User: The target is acyl-CoA thioester hydrolase from Piscibacillus.

Target sequence: MMIPLDFSIQVKEEWVDYNQHMNDAVYAKVFSQAGYEMMLGLGISREKLEQHEYTYFTLETHLCYLKEALLGEVLHLEWQLIDYDSKRLHVFLKMMNANGEPIATSEQMIIGVDSRTRKSAPFPEEFLSLIEQAWSEHQHMIKPEQVGKVIGIKRQK

Starting minibinder: SPKPTYRVRLYFLDGGRYRAEVRSDAPPAEVERLADKLNEILERLKGEDALAEVFDYLREFEARQ

In silico complex, binder last:
Amino acid sequence: MMIPLDFSIQVKEEWVDYNQHMNDAVYAKVFSQAGYEMMLGLGISREKLEQHEYTYFTLETHLCYLKEALLGEVLHLEWQLIDYDSKRLHVFLKMMNANGEPIATSEQMIIGVDSRTRKSAPFPEEFLSLIEQAWSEHQHMIKPEQVGKVIGIKRQK
Amino acid sequence: SPKPTYRVRLYFLDGGRYRAEVRSDAPPAEVERLADKLNEILERLKGEDALAEVFDYLREFEARQ
């Protein structure tokens, strides 16, 4: 899909602490919703997953918190396919405020699973074709600098 | 080729509902027509059904540009 599309959500009262700051666990909840919307945008619906007796799980998430989010703020979610293989997706999701400033990021590894055996398995051909279509658009995008970073204290030499 | 550019934003609302906003350098009537069509879908459907139909419509819209 060449038309840029993003998703937005407003910070709710039940999401904030005493200081009206969005709780750190809620960032993960919002990214989970965005991940669901990403899969639908690829064309991988729950109905199609059930038809193929297939599902997916998030194996890893690396969350970075860059700025706080306050009650009533509108957050914008974007995603980028970084890489894939026969059974895995490497994706990067970005959360931005109304000023377009990044406030958090979620780098994820997602794996496909056969629902009957509960073991990892290659994407059904229909899903692989949809992923390849997204890759044709995303492979030329600049990778975010945060991709592949690890937690650690950088020490000056 | 100076084709109009479009950007779509889907606002997640409670109850599995979405609302669409369209931004573009296309003539305002064309922008409004696209936004109205997307929001017709989003008023009629919710959750996964709504998103699936919006994505299908946008793919067809892109193909005609």

Model: All structures and outcomes here are computed predictions, and none is confirmed by experiment.

User: The first trial pairs Y18W with E62H. Binder Y18, on strand 2, touches target F7 and hydrogen-bonds to Q33 and E37. Binder E62, on helix 2, touches target M1 and bonds to the backbone of M2 and I3. What are these changes likely to do to binding?

Model: Likely diminish it greatly. No reliable binding position emerges. Both changes could disrupt hydrogen bonds, but their effects can't be separated.

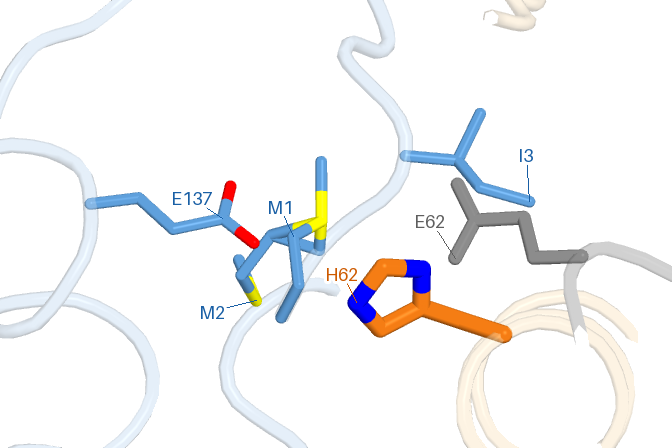
E62H is shown near target M1, M2, I3 and E137, with the old side chain gray, the new one orange and target residues blue. These views use one predicted model apiece and draw its polar contacts as dashes; only those that persist from model to model count as bonds in the text.

User: Binder L58, on helix 2, rests against target M1. What does L58Y mean for binding?

Model: Decline, and a large one is predicted. The binder's placement becomes uncertain. Tyrosine may be too bulky or polar for this spot beside the target's N-terminus.

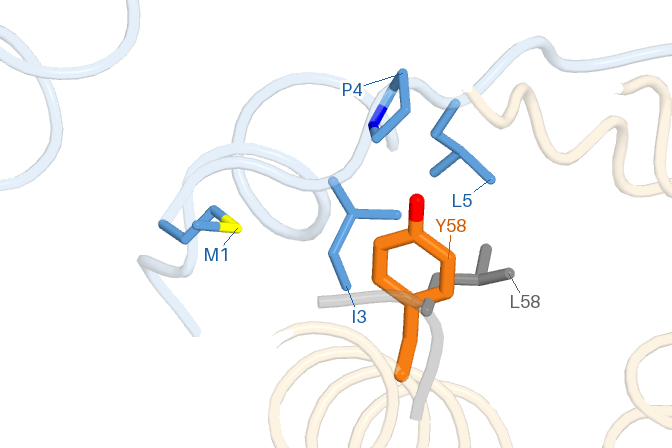
L58Y is shown with target M1, I3, P4 and L5.

User: Binder Y6, on strand 1, lies against target I3. Is Y6R bad news for binding?

Model: No, the prediction is about neutral, so the start remains the running best. R6 still touches target I3, perhaps through its hydrocarbon stem, although binder E62 loses its contact with target M2 and both bonds to the target backbone.

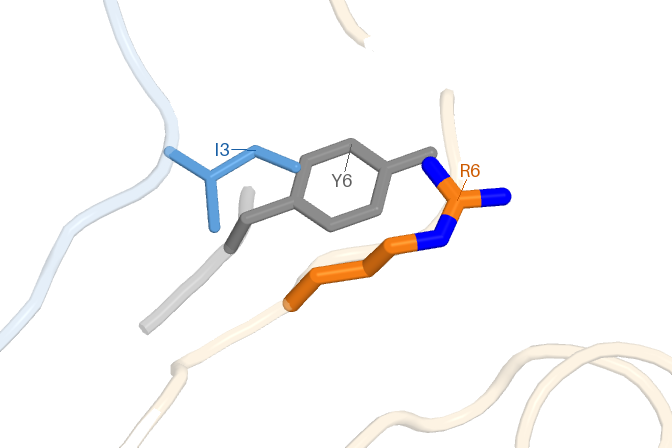
Y6R is shown beside target I3.

User: Binder L10, on strand 1, touches target L5 and F7 and pairs its backbone with D6 and S8. Would L10V compromise the binder's hold?

Model: Yes, the predicted hold weakens. V10 keeps those contacts and binder L51 gains target E37, but binder Y11 and Y18 lose target V74 and F7, respectively. The shorter, beta-branched valine may shift the surrounding packing.

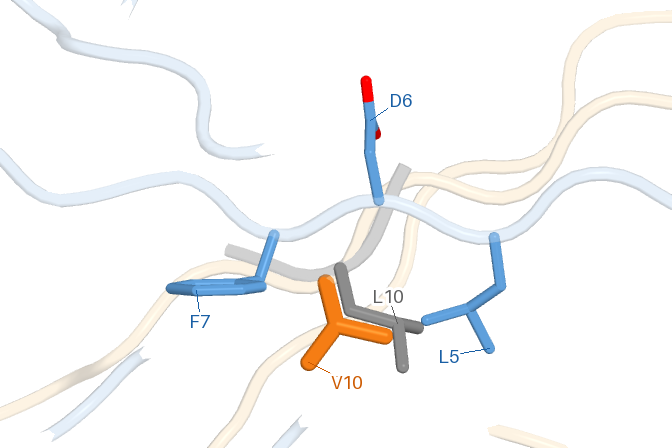
L10V is shown with target L5, D6 and F7.

User: Y18G removes the binder side chain that meets target F7, Q33 and E37. Does it reduce affinity?

Model: Yes, predicted affinity drops, and no dependable complex emerges. The likely reason is that glycine offers neither a ring for packing nor a hydroxyl for hydrogen bonding.

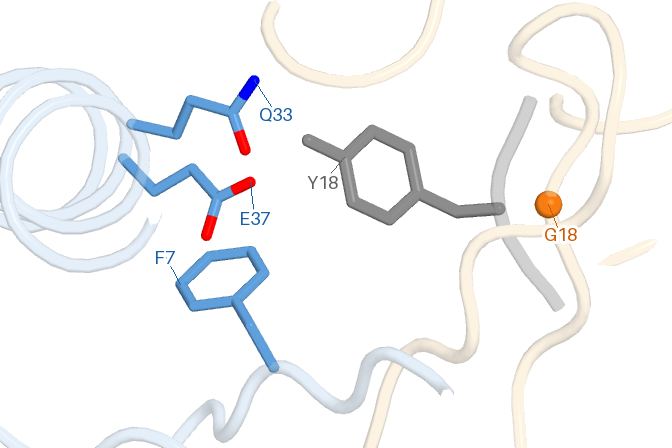
Y18G is shown with target F7, Q33 and E37.

User: Binder Y6 touches target I3, while binder R59, on helix 2, grazes target G41 and G43. What are Y6K and R59T together likely to do?

Model: Likely diminish binding sharply, with no clear docking position. The old contacts don't explain so large a loss, especially as position 6 tolerates arginine.

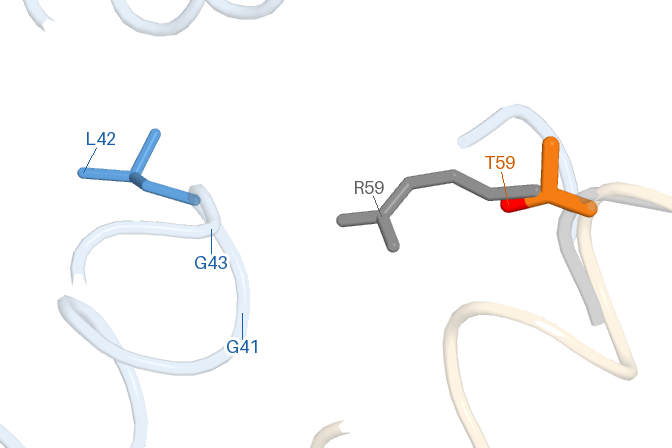
R59T is overlaid on the earlier design's pose near target G41, L42 and G43.

User: Binder R9, on strand 1, forms a salt bridge with target D6, touches S8 and hydrogen-bonds to H76. How would you sum up R9K?

Model: A predicted decline. K9 only touches target D6, without the salt bridge, while binder R7 picks up target P4. Charge alone seems insufficient, and arginine's longer reach and branched tip probably let it engage several neighbors.

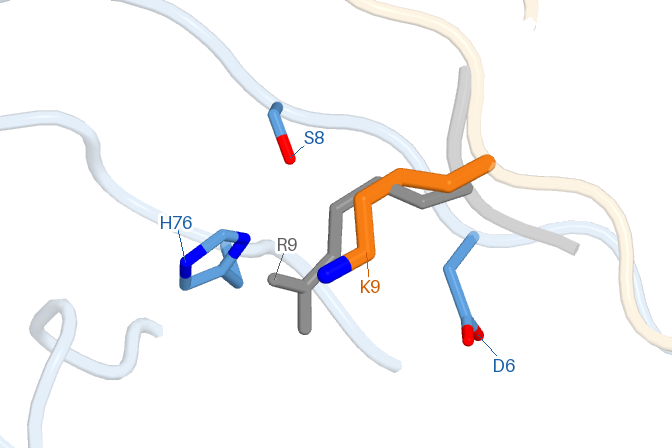
R9K is shown with target D6, S8 and H76.

User: Y6S with R9H alters the binder residues touching target I3 and target D6, S8 and H76, respectively. Is that bad news?

Model: Yes, predicted binding suffers badly, and the new contacts are uncertain. Serine offers little packing surface, and histidine is shorter than arginine and mostly uncharged, so either could contribute.

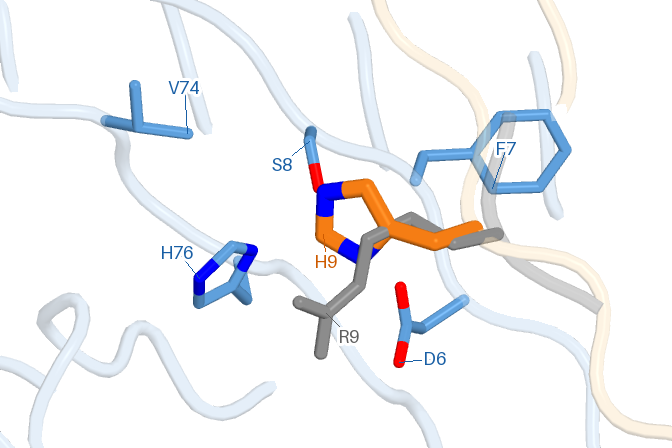
R9H is overlaid on the earlier design's pose with target D6, F7, S8, V74 and H76.

User: Binder L51, on helix 2, nestles against target F7 and L40. Would L51F loosen the hold?

Model: Yes, a weaker hold is predicted, with no trustworthy placement. Phenylalanine is still hydrophobic, but its larger, rigid ring may not fit the space leucine fills.

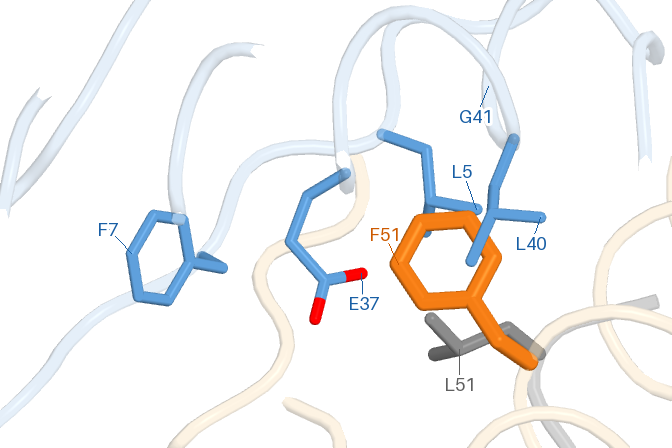
L51F is shown with target L5, F7, E37, L40 and G41.

User: Binder R9 engages target D6, S8 and H76, and binder E62 holds target M1 through I3. Does R9S with E62N reduce affinity?

Model: Yes, predicted affinity falls steeply, leaving the complex unresolved. Serine cannot form the salt bridge, and asparagine may fall short of the target backbone, though neither change is isolated here.

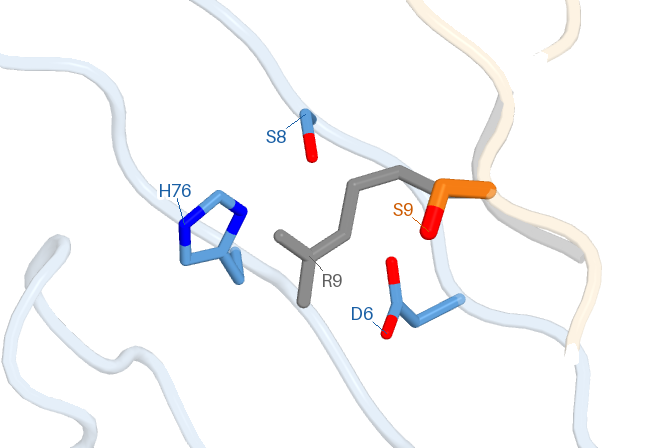
R9S is overlaid on the earlier design's pose with target D6, S8 and H76.

User: Binder F12, on strand 1, pairs its backbone with target S8 and touches I9. What's F12R likely to do to binding?

Model: Likely enhance it greatly, making this the running best. R12 keeps both contacts, reaches target Q33 and forms a salt bridge with target E37. Arginine probably suits this site because its stem preserves packing while its positive tip meets an acidic side chain.

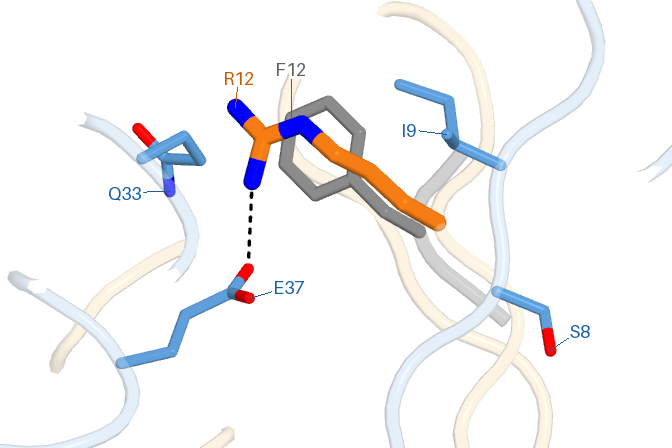
F12R is shown with target S8, I9, Q33 and E37.

User: With F12R carried forward, binder Y18 meets target F7 and E37, and binder E62 meets target M1 through I3. What follows from Y18D plus E62D?

Model: Decline, predicted to be severe, with no settled pose. Binder D18 loses the ring and may repel target E37, while binder D62 keeps its charge but has less reach. Either could matter.

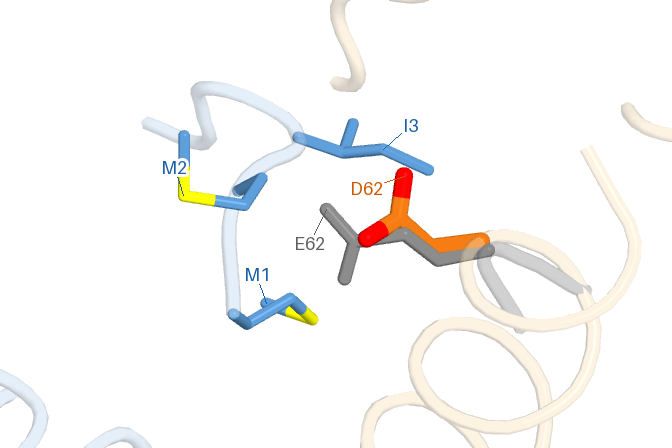
E62D is overlaid on the earlier design's pose with target M1, M2 and I3.

User: The side chain of binder L10 touches target L5 and F7, and binder L58 touches target M1. Is L10Q with L58F bad news?

Model: Yes, predicted binding suffers greatly, and the binder can't be placed reliably. Glutamine may sit poorly on a hydrophobic patch, and a ring at binder position 58 may crowd its surroundings, as suspected for L58Y.

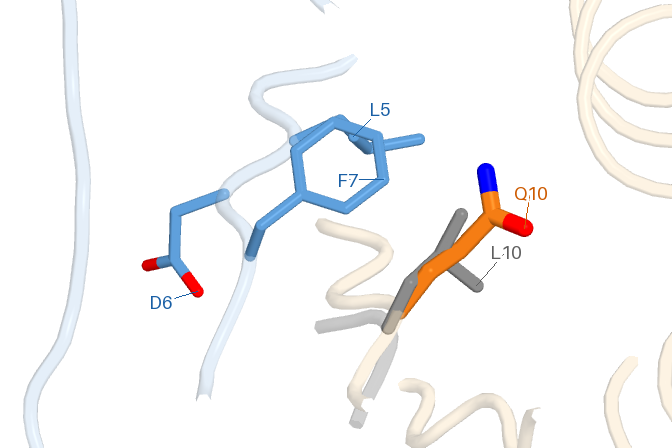
L10Q is overlaid on the earlier design's pose with target L5, D6 and F7.

User: Binder Y11, on strand 1, leans on target S8, and binder L58 on target M1. Would Y11H with L58K compromise the hold?

Model: Yes, the predicted hold is far weaker, with no clear arrangement of the two chains. Lysine's charge may be unwelcome in a hydrophobic contact, but this trial alone can't assign the loss.

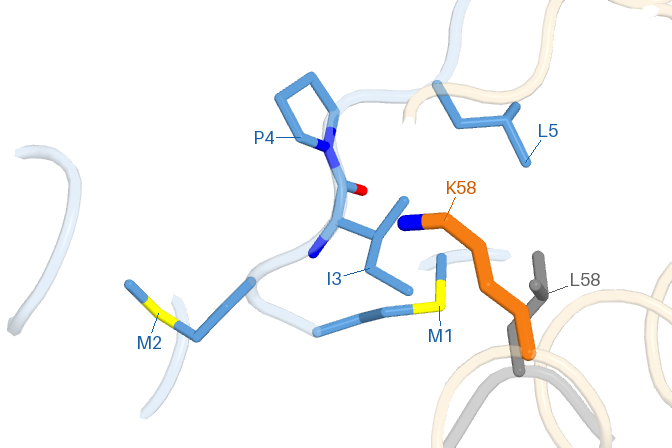
L58K is overlaid on the earlier design's pose with target M1 through L5.

User: Now Y11H comes with R33A. Binder Y11 touches target S8, while binder R33, on helix 1, has no consistent target contact. Does this pair reduce affinity?

Model: No, it raises predicted affinity, and both changes join the running best. H11 hydrogen-bonds to target S8, a plausible gain, though R33A may contribute too. The result also points to L58K as the likelier problem in the previous trial.

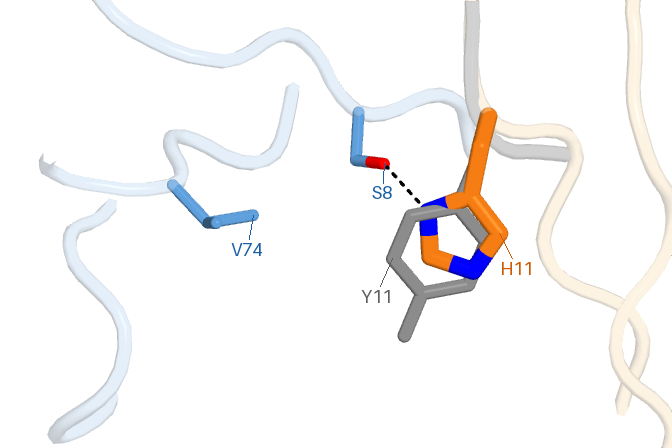
Y11H is shown with target S8 and V74.

User: Binder E43, on helix 1, makes no lasting contact with the target. What's E43R likely to do to binding?

Model: Likely nothing much, so it isn't kept. R43 doesn't engage the target either, which probably explains why reversing the charge matters so little.

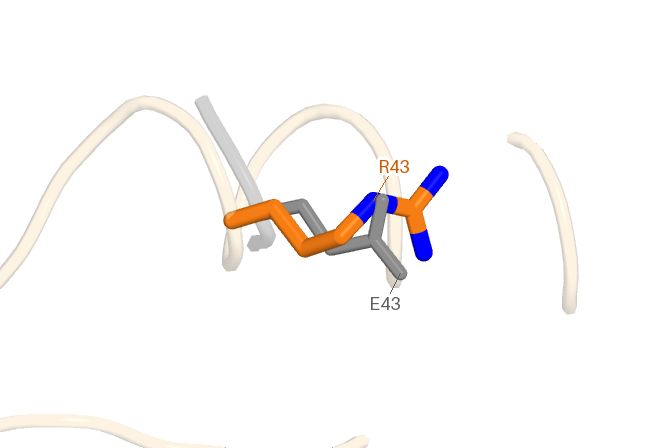
E43R is shown with no target residue close enough to draw.

User: Binder A52, on helix 2, also lacks a stable target contact. How would you sum up A52I?

Model: A predicted improvement, and it joins the running best. I52 brushes target L40 and S45. It may extend the hydrophobic surface beside binder L51, though such light contact is only a partial explanation.

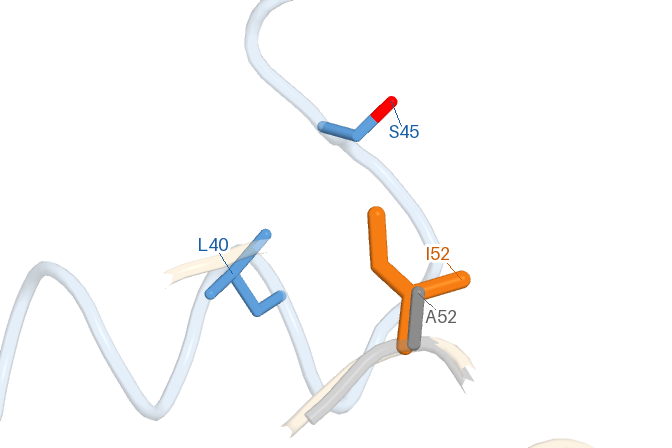
A52I is shown with target L40 and S45.

User: On helix 2, binder L51 touches target F7 and L40, and binder F61 touches target I3. Is L51A with F61W bad news?

Model: Yes, predicted binding suffers heavily. A51 loses target F7 and only grazes L40, while W61 keeps target I3. Binder E48 gains contact with target Y36 and a salt bridge with R46, which don't compensate. Lost leucine packing is the likelier cause, though F61W isn't cleared.

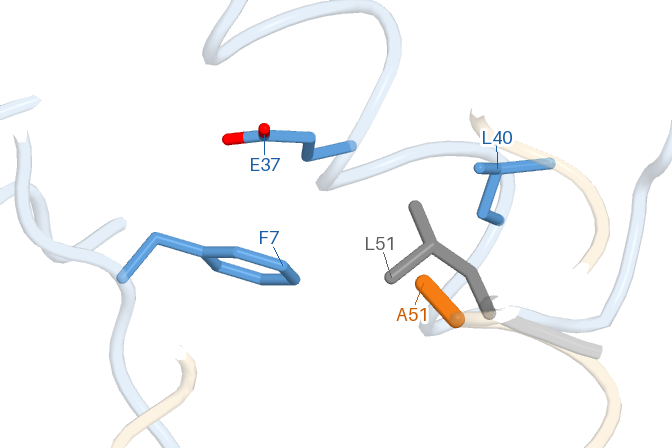
L51A is shown with target F7, E37 and L40.

User: L51T alone replaces that same binder leucine against target F7 and L40. Does it reduce affinity?

Model: Yes, predicted affinity drops sharply, and no reliable pose emerges. Threonine is smaller and more polar. Alongside the phenylalanine and alanine variants, this suggests the site needs both leucine's shape and its hydrophobicity.

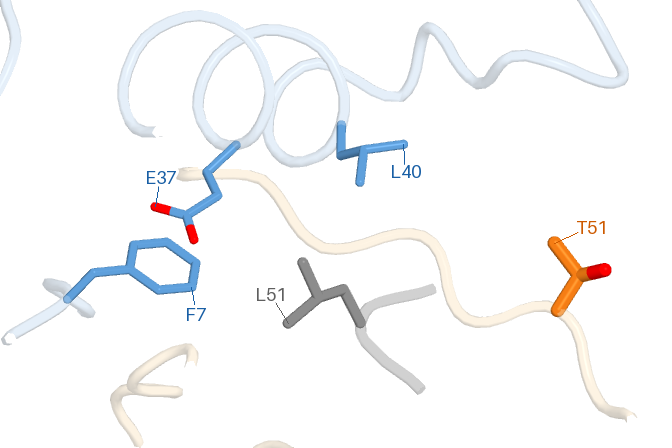
L51T is overlaid on the earlier design's pose with target F7, E37 and L40.

User: Which design is best overall?

Model: The one carrying Y11H, F12R, R33A and A52I. Its interface is confidently modelled, and it is predicted to bind far better than the start.

Final sequence: SPKPTYRVRLHRLDGGRYRAEVRSDAPPAEVEALADKLNEILERLKGEDALIEVFDYLREFEARQ

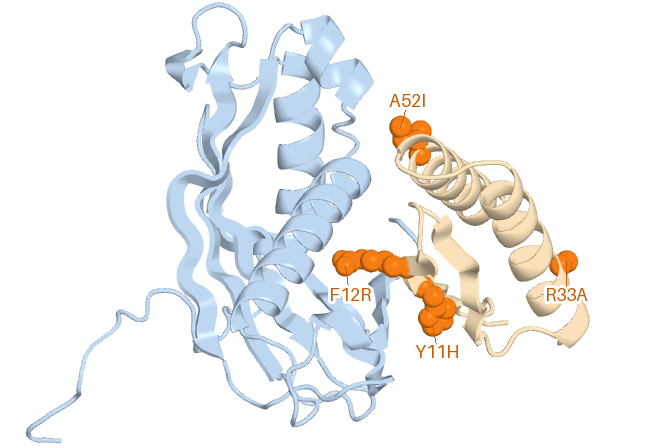
The final complex is shown with the target pale blue, the binder pale orange and side chains that differ from the start as orange spheres.

User: What does this target want from a binder?

Model: The predictions favor a strand whose backbone, at binder V8, L10 and R12, pairs with target P4, D6 and S8. Along it they favor matching charges: binder R9 with target D6, binder R12 with target E37, and binder D14 with target K12. Binder H11 adds a hydrogen bond to target S8, though its benefit appears only alongside R33A.

They also favor closely fitted hydrophobic side chains over the patch formed by target L5, F7 and L40. Binder L10, Y18, L51 and the untested F55 supply these, with I52 at the edge and Y18 also bonding to target E37. At the flanks, binder E62 bonds to the target's N-terminal backbone, and binder E48, also untested, to target Y36 and the backbone of R46.

The predictions argue against shortening binder R9 or L10, stripping away Y18's side chain, putting tyrosine at position 58, or making L51 bulkier, smaller or polar. Keeping E62 looks prudent, though its replacements appear only in paired changes.